# A nanobody against a helical face of Structural protein 2

Target, Structural protein 2: MKKEDFKFDFKALERMEDNGIYFGDLNERDYHSLALFFWACSPKYTLDEILGALIGGLLPVTVAELMEQLVDETKKAIALTAKK

Starting nanobody (VHH): QVQLVESGGGSVQAGGSLRLSCAASGSTSSIVVFGWFRQAPGKEREGVAALITGIGSTYYADSVKGRFTVSLDNAKNTVYLQMNSLKPEDTALYYCAAYSPSGGNRYYDDLFNYWGQGTQVTVSA

Predicted structure:
């Protein structure tokens, strides 16, 4: 698994909601919820691959790193929306 | 499915303060980002502040950092913009906006899918 294959952007948020996972309901103590979150950020990998990596401690990214990506995506969106 | 209503605009002298409110109703649990935008006559609209729900991260334009504070009251589904040390250049029509993943278009220049009607802020010298 490569770190660059994980991206928490607005498309990832859409994938989460399409699969019944809401941003406000994320729980880092729930492995299934957490696996679905990482899976939504990396459509290249299957949920089974993500779950196995999560349980094995082999994920190349943290929740905190992915949340920082959403902050950056939000900054871009505000700047581009403003120029319209 | 989401409605936004701004209030709290008005006239104030330079150095004064105002608090804008944006009450959200409808499917508000799906909102991920609240944003405040402003537009002065003859100028392009600009982003002022934003708040990411859940984690509470905020963004501010450089022109308002240290003077403006965005906050959210989850119980009331209301986002606020506290504007302190107001300057004449803050005069504009202020808009509340929201992003929800269920709301359609996902382009960065069209992310915010819900908008209020705007509230006027006028700062006299």

The site is mostly helical. One stretch of the target presents F10, L13 and F23 alongside the acidic E14 and E17, and another, from M67 to A82, offers a largely nonpolar surface. The nanobody meets it with all three CDR loops and with framework residues F37 and W115.

Every structure and outcome here is computed, and none is measured. Numbering is sequential along each chain rather than by an antibody scheme. Target residues are labelled as such, and all others belong to the binder. Each mutant is built on and compared with the incumbent, the best design so far.

## CDR3 across the target helices

The first mutant is Y108F+F112Y. Y108 lies against target F10, E73, A77 and L80 and hydrogen bonds to that glutamate, while F112 rests on target I78 and T81. The modelled interaction gets much weaker, and no reliable pose emerges. A new hydroxyl beside target I78 may be hard to bury, but its effect cannot be separated from the loss of the hydroxyl at 108.

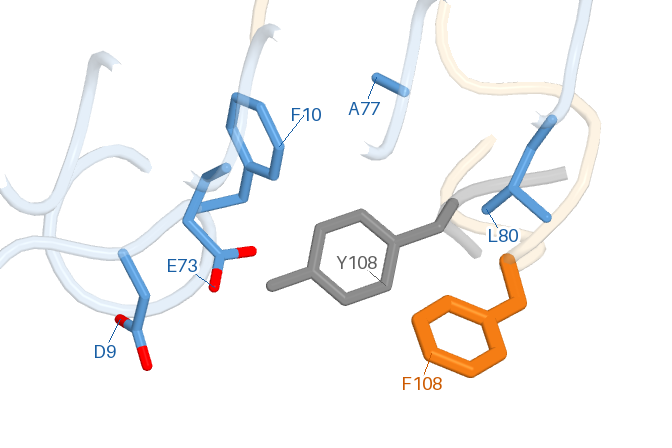
Y108F near target F10, E73, A77 and L80, with the old side chain in gray, the new one in orange and target residues in blue. Dashes in these pictures mark polar contacts in a single prediction; some don't hold up in repeat predictions, and the text doesn't count them.

R106Y+Y108D replaces the same tyrosine, along with an arginine that forms a salt bridge to target E14. The pair is predicted to be beneficial and becomes the incumbent. Y106 only grazes target E14, and D108 makes no lasting contact. Since both positions lose interactions, the contacts do not explain the gain.

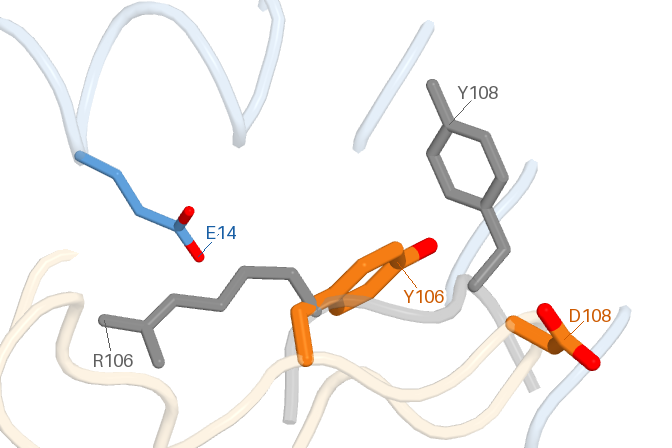
R106Y+Y108D, shown with target E14.

## CDR1 and CDR2 alongside CDR3

V32Y+S102L alters a CDR1 valine that sits on target L13 and F23, and a CDR3 serine with a backbone hydrogen bond to target E17. This mutant is predicted to bind far worse and cannot be placed with confidence. The tyrosine may push a polar group into a greasy patch, or the leucine may disturb the CDR3 loop.

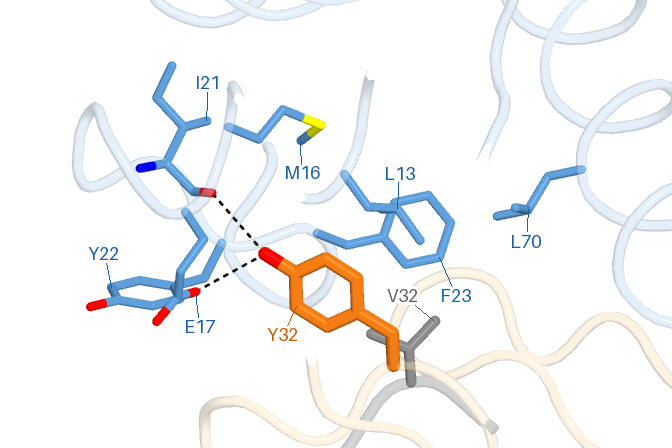
V32Y among target L13, E17, Y22, F23 and L70.

Next is V33H+D109W. V33 in CDR1 touches target T74, and D109 in CDR3 touches target L80. The result is far inferior by the score, with no dependable model of the complex. Both side chains grow, so crowding at either position is a plausible cause.

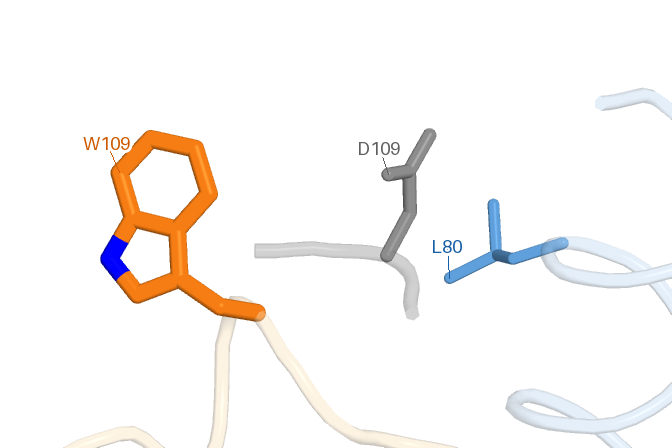
D109W beside target L80.

In A50R+D110E, the CDR2 alanine being replaced lies against target I78, while the CDR3 aspartate only skims target T81 and K84. The combination is predicted to be strongly deleterious and leaves the binding mode unresolved. Putting a long, charged arginine where a methyl group meets isoleucine seems the likelier problem, although the milder D110E is not tested alone.

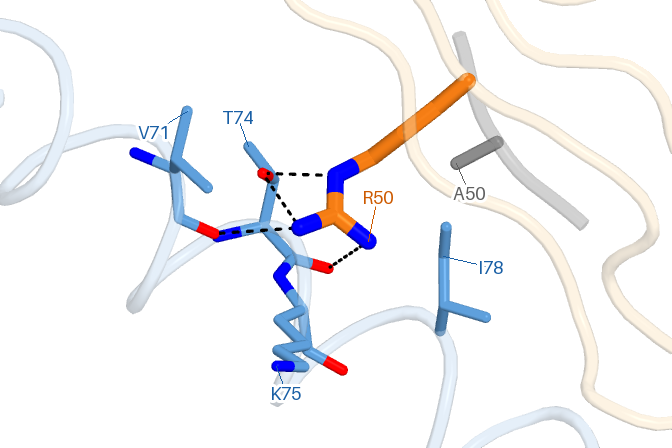
A50R facing target V71, T74, K75 and I78.

## Around target F10, E14 and E17

S30R+D108L changes two lightly engaged positions: S30 in CDR1 brushes target E17, and D108 has no stable partner. The modelled interaction gets stronger, and both substitutions are carried forward. R30 forms a salt bridge with target E17 and leans on target Y22, while L108 settles against target F10, K76, A77 and L80. Elsewhere, V33 reaches target F10, and both Y99 and the S102 backbone hydrogen bond to target E14. Charge pairing and renewed nonpolar packing could each contribute.

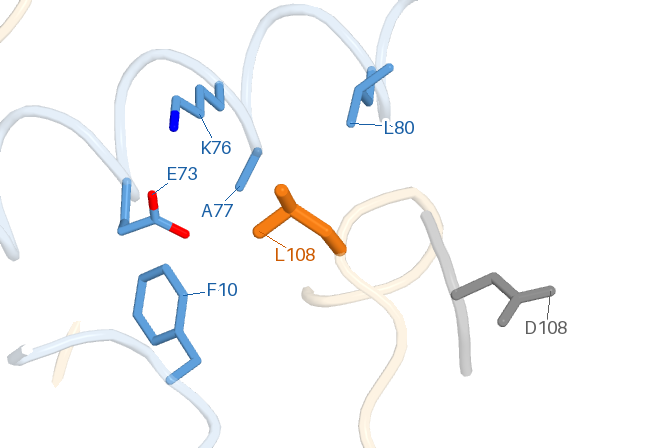
D108L with target F10, E73, K76, A77 and L80.

V33Y+Y99R replaces two residues that now touch target F10, one of which, Y99 in CDR3, also hydrogen bonds to target E14. Predicted binding is much worse. Y33 contacts target L13 and T74 and hydrogen bonds to the latter, but R99 finds no steady partner. R30 trades its salt bridge from target E17 to target D25, V32 leaves target F23, and S102 loses its bond to target E14. This suggests a shifted binder whose new contacts do not make up for those lost at target F10 and E14.

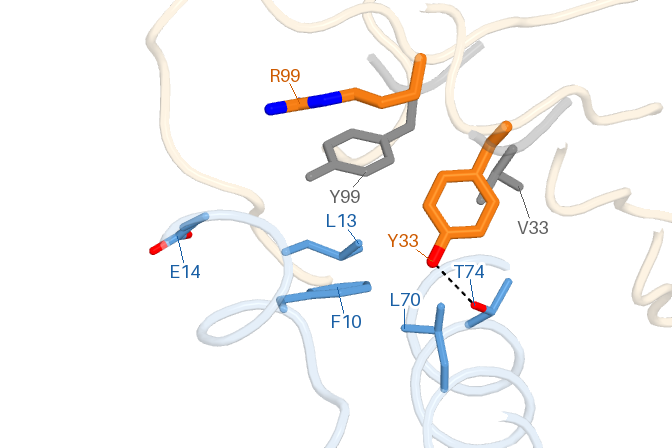
V33Y+Y99R near target F10, L13, E14 and T74.

R30Y+F112Y swaps out the arginine that engages target E17 and Y22, together with the phenylalanine on target I78 and T81. By the score it is greatly inferior, and no trustworthy pose is found. Tyrosine cannot keep the salt bridge. F112Y has also now appeared in two large predicted losses, which casts suspicion on it without isolating it.

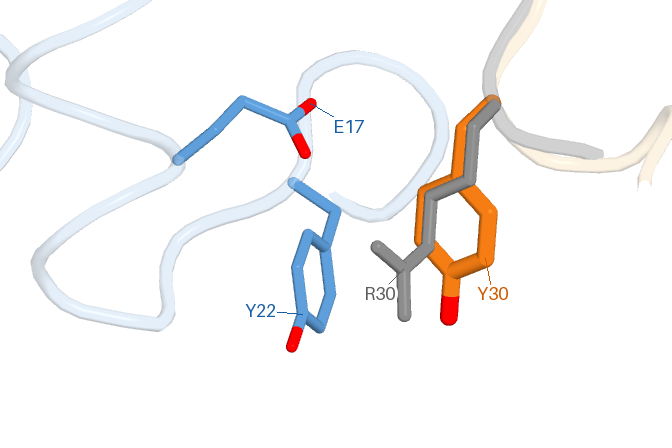
R30Y next to target E17 and Y22.

## Along the target surface from M67 to T81

I55A+F112T shortens two hydrophobic side chains: I55 in CDR2, which contacts target M67, and F112, which covers target I78 and T81. The modelled interaction weakens sharply, and the nanobody has no well-defined placement. Lost nonpolar surface at either position or both is a reasonable explanation.

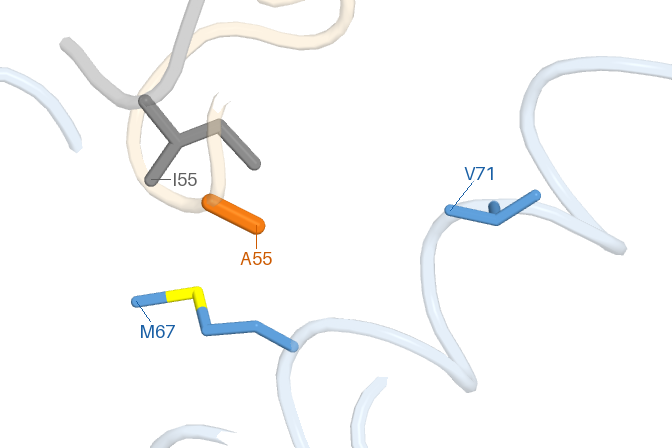
I55A beside target M67 and V71.

R30L+L111F again replaces the arginine on target E17 and Y22, this time with a change to the CDR3 leucine on target F10 and A77. The pair is predicted to be highly deleterious. L30 still touches target Y22 but has no salt bridge, and F111 keeps the leucine's partners. V33 loses target F10, and the bonds from Y99 and S102 to target E14 disappear. The missing charge may matter, and the larger ring may displace neighbors around target F10.

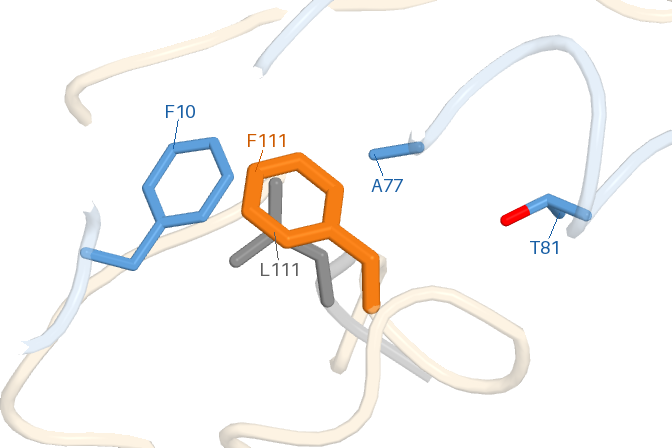
L111F against target F10, A77 and T81.

L108Y+L111A varies two CDR3 leucines, the first on target F10, K76, A77 and L80, the second on target F10 and A77. The change is predicted to be roughly neutral, so the incumbent stays. Y108 makes only glancing contact with target L80, and A111 retains just target F10. V33 loses target F10, and S102 and G103 lose backbone bonds to target E14. In exchange, P101 and the Y106 backbone engage that glutamate, and R30 packs against target E17. These gains may offset the reduced packing.

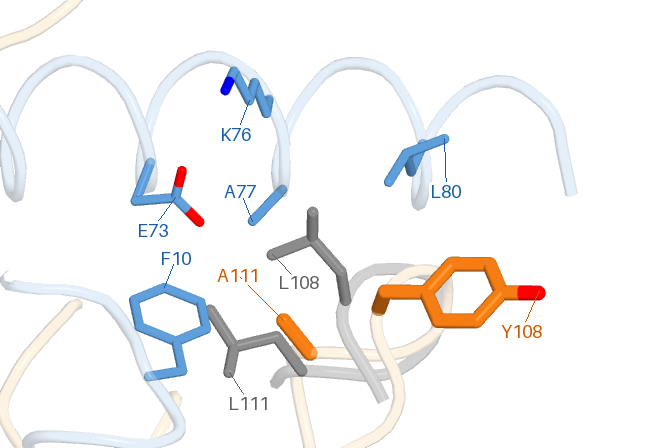
L108Y+L111A with target F10, K76, A77 and L80.

Y107D+D109G takes a CDR3 tyrosine with no persistent target contact and the aspartate that rests on target L80. This mutant is predicted to bind better and takes over as the incumbent. D107 also stays out of contact, while G109 makes a backbone hydrogen bond to target T81. Glycine's small size and flexibility may let the loop approach the helix, though an indirect effect of D107 remains possible.

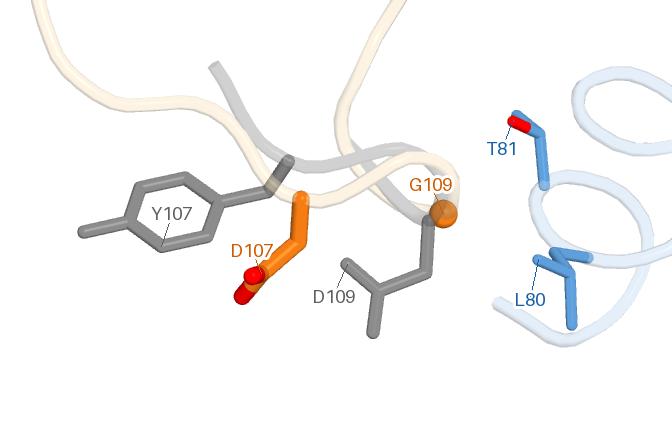
Y107D+D109G near target L80 and T81.

## The patch around target F23 and M67

I52S+T53H lies wholly in CDR2. I52 nestles among target F23, L70, V71 and T74, whereas T53 just reaches target F23. The modelled interaction becomes far weaker. S52 holds no steady contact, and H53 lightly touches target Y22. I55 picks up target F23, but V32 loses it, and the bond from G109 to target T81 is gone. A small polar serine probably cannot fill the isoleucine's hydrophobic site, although the histidine may share responsibility.

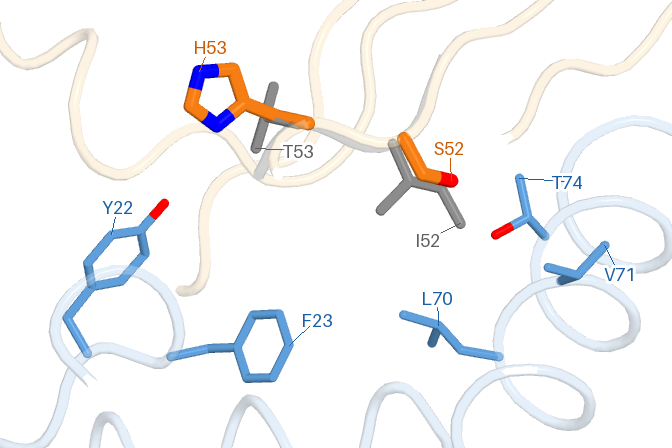
I52S+T53H among target Y22, F23, L70, V71 and T74.

I55R+L111F changes the isoleucine on target M67 and the leucine on target F10 and A77. It is inferior to the incumbent by the score. R55 gives up target M67 for a salt bridge to target E28, F111 keeps the same partners, and G104 adds a backbone bond to target E14. Meanwhile V33, A50 and I52 lose target F10, I78 and F23, respectively. The new polar contacts apparently do not repay the lost nonpolar ones.

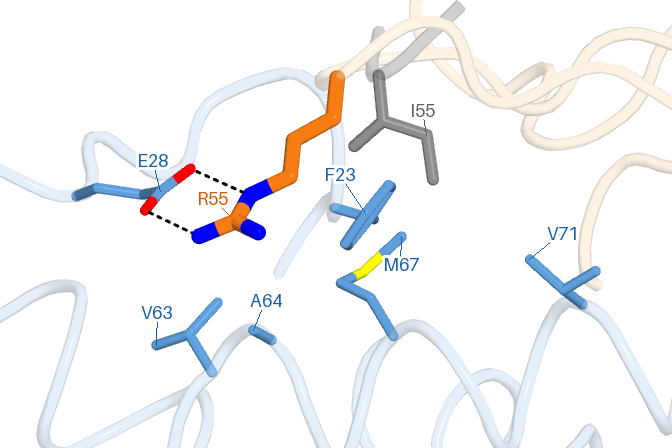
I55R with target F23, E28, M67 and V71.

I55V+G109P trims the side chain on target M67 and replaces the glycine whose backbone bonds to target T81. Together they are predicted to be deleterious. V55 still reaches target M67, but P109 merely grazes target T81, without the hydrogen bond. Y106 gains contact with target E14, while V33 loses target F10 and L108 loses target K76. Proline restricts the backbone and lacks an amide hydrogen, either of which could unsettle this loop, but a cost from valine is not excluded.

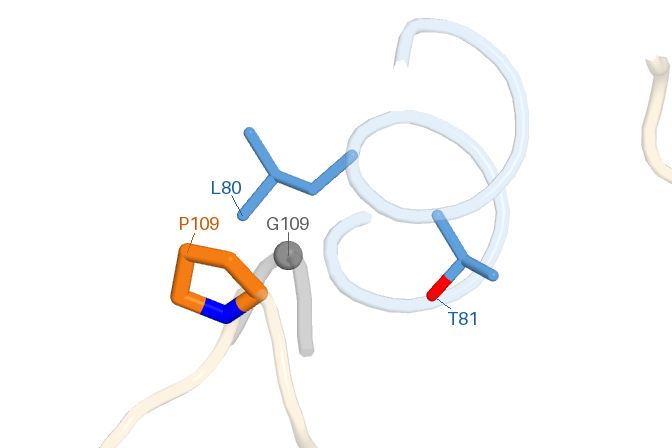
G109P beside target L80 and T81.

V32F+Y106R enlarges the valine on target L13 and F23 and restores arginine where Y106 now contacts target K11. Predicted binding is essentially unchanged, and the incumbent is retained. F32 keeps both partners and adds target L70, while R106 has no stable contact. I55 gains target F23 and L70, and the G104 backbone bonds to target D18, but A50, I52 and P101 lose target I78, F23 and L13, respectively. The patch seems able to take a nonpolar ring by redistributing its contacts, so size alone is unlikely to explain the result for V32Y+S102L.

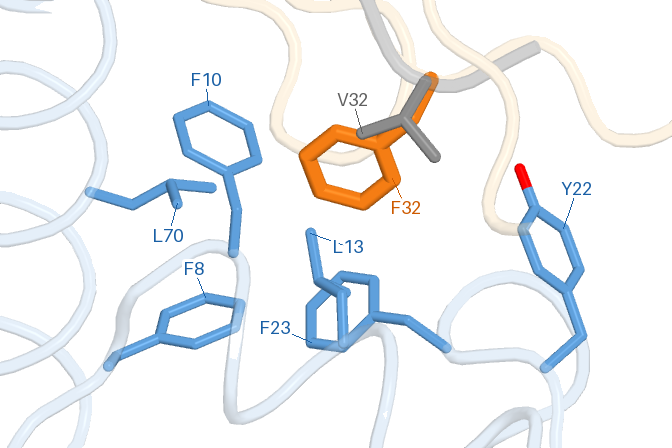
V32F among target F10, L13, Y22, F23 and L70.

## The whole interface

The best design overall carries S30R+R106Y+Y107D+Y108L+D109G relative to the start. It is predicted to bind far better than the starting nanobody, and its interface is modelled with confidence.

Final design: QVQLVESGGGSVQAGGSLRLSCAASGSTSRIVVFGWFRQAPGKEREGVAALITGIGSTYYADSVKGRFTVSLDNAKNTVYLQMNSLKPEDTALYYCAAYSPSGGNYDLGDLFNYWGQGTQVTVSA

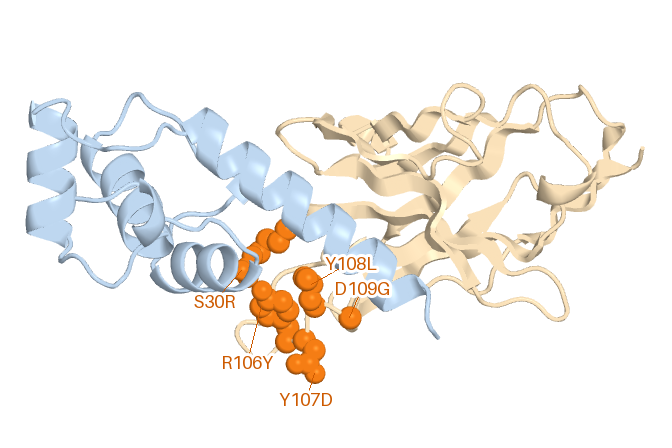
The final complex, with the target in pale blue, the binder in pale orange and side chains that differ from the start as orange spheres.

The predictions favor a broad hydrophobic core. V32 and I52 share target F23, I55 covers target M67, and V33, Y99, L108 and L111 surround target F10. F37, A50, Y59, F112 and W115 line the helix around target I78 and T81. The favored pattern is a small side chain at 50, aliphatic ones at 33, 52 and 55, tyrosine at 99 and phenylalanine at 112. Position 32 can take valine or phenylalanine, and 108 tolerates varied chemistry, though leucine packs well there.

Around that core, the predictions favor arginine at 30 to pair with target E17, hydrogen bonds to target E14 from Y99 and the S102 and G103 backbone, and glycine at 109 beside target T81.

Because substitutions come in pairs, preferences at single positions are inferences. With that caveat, the predictions argue against polar or charged groups at 32, 50, 52 and 112, bulky rings at 33 and 111, tryptophan or proline at 109, and giving up nonpolar packing for an extra salt bridge.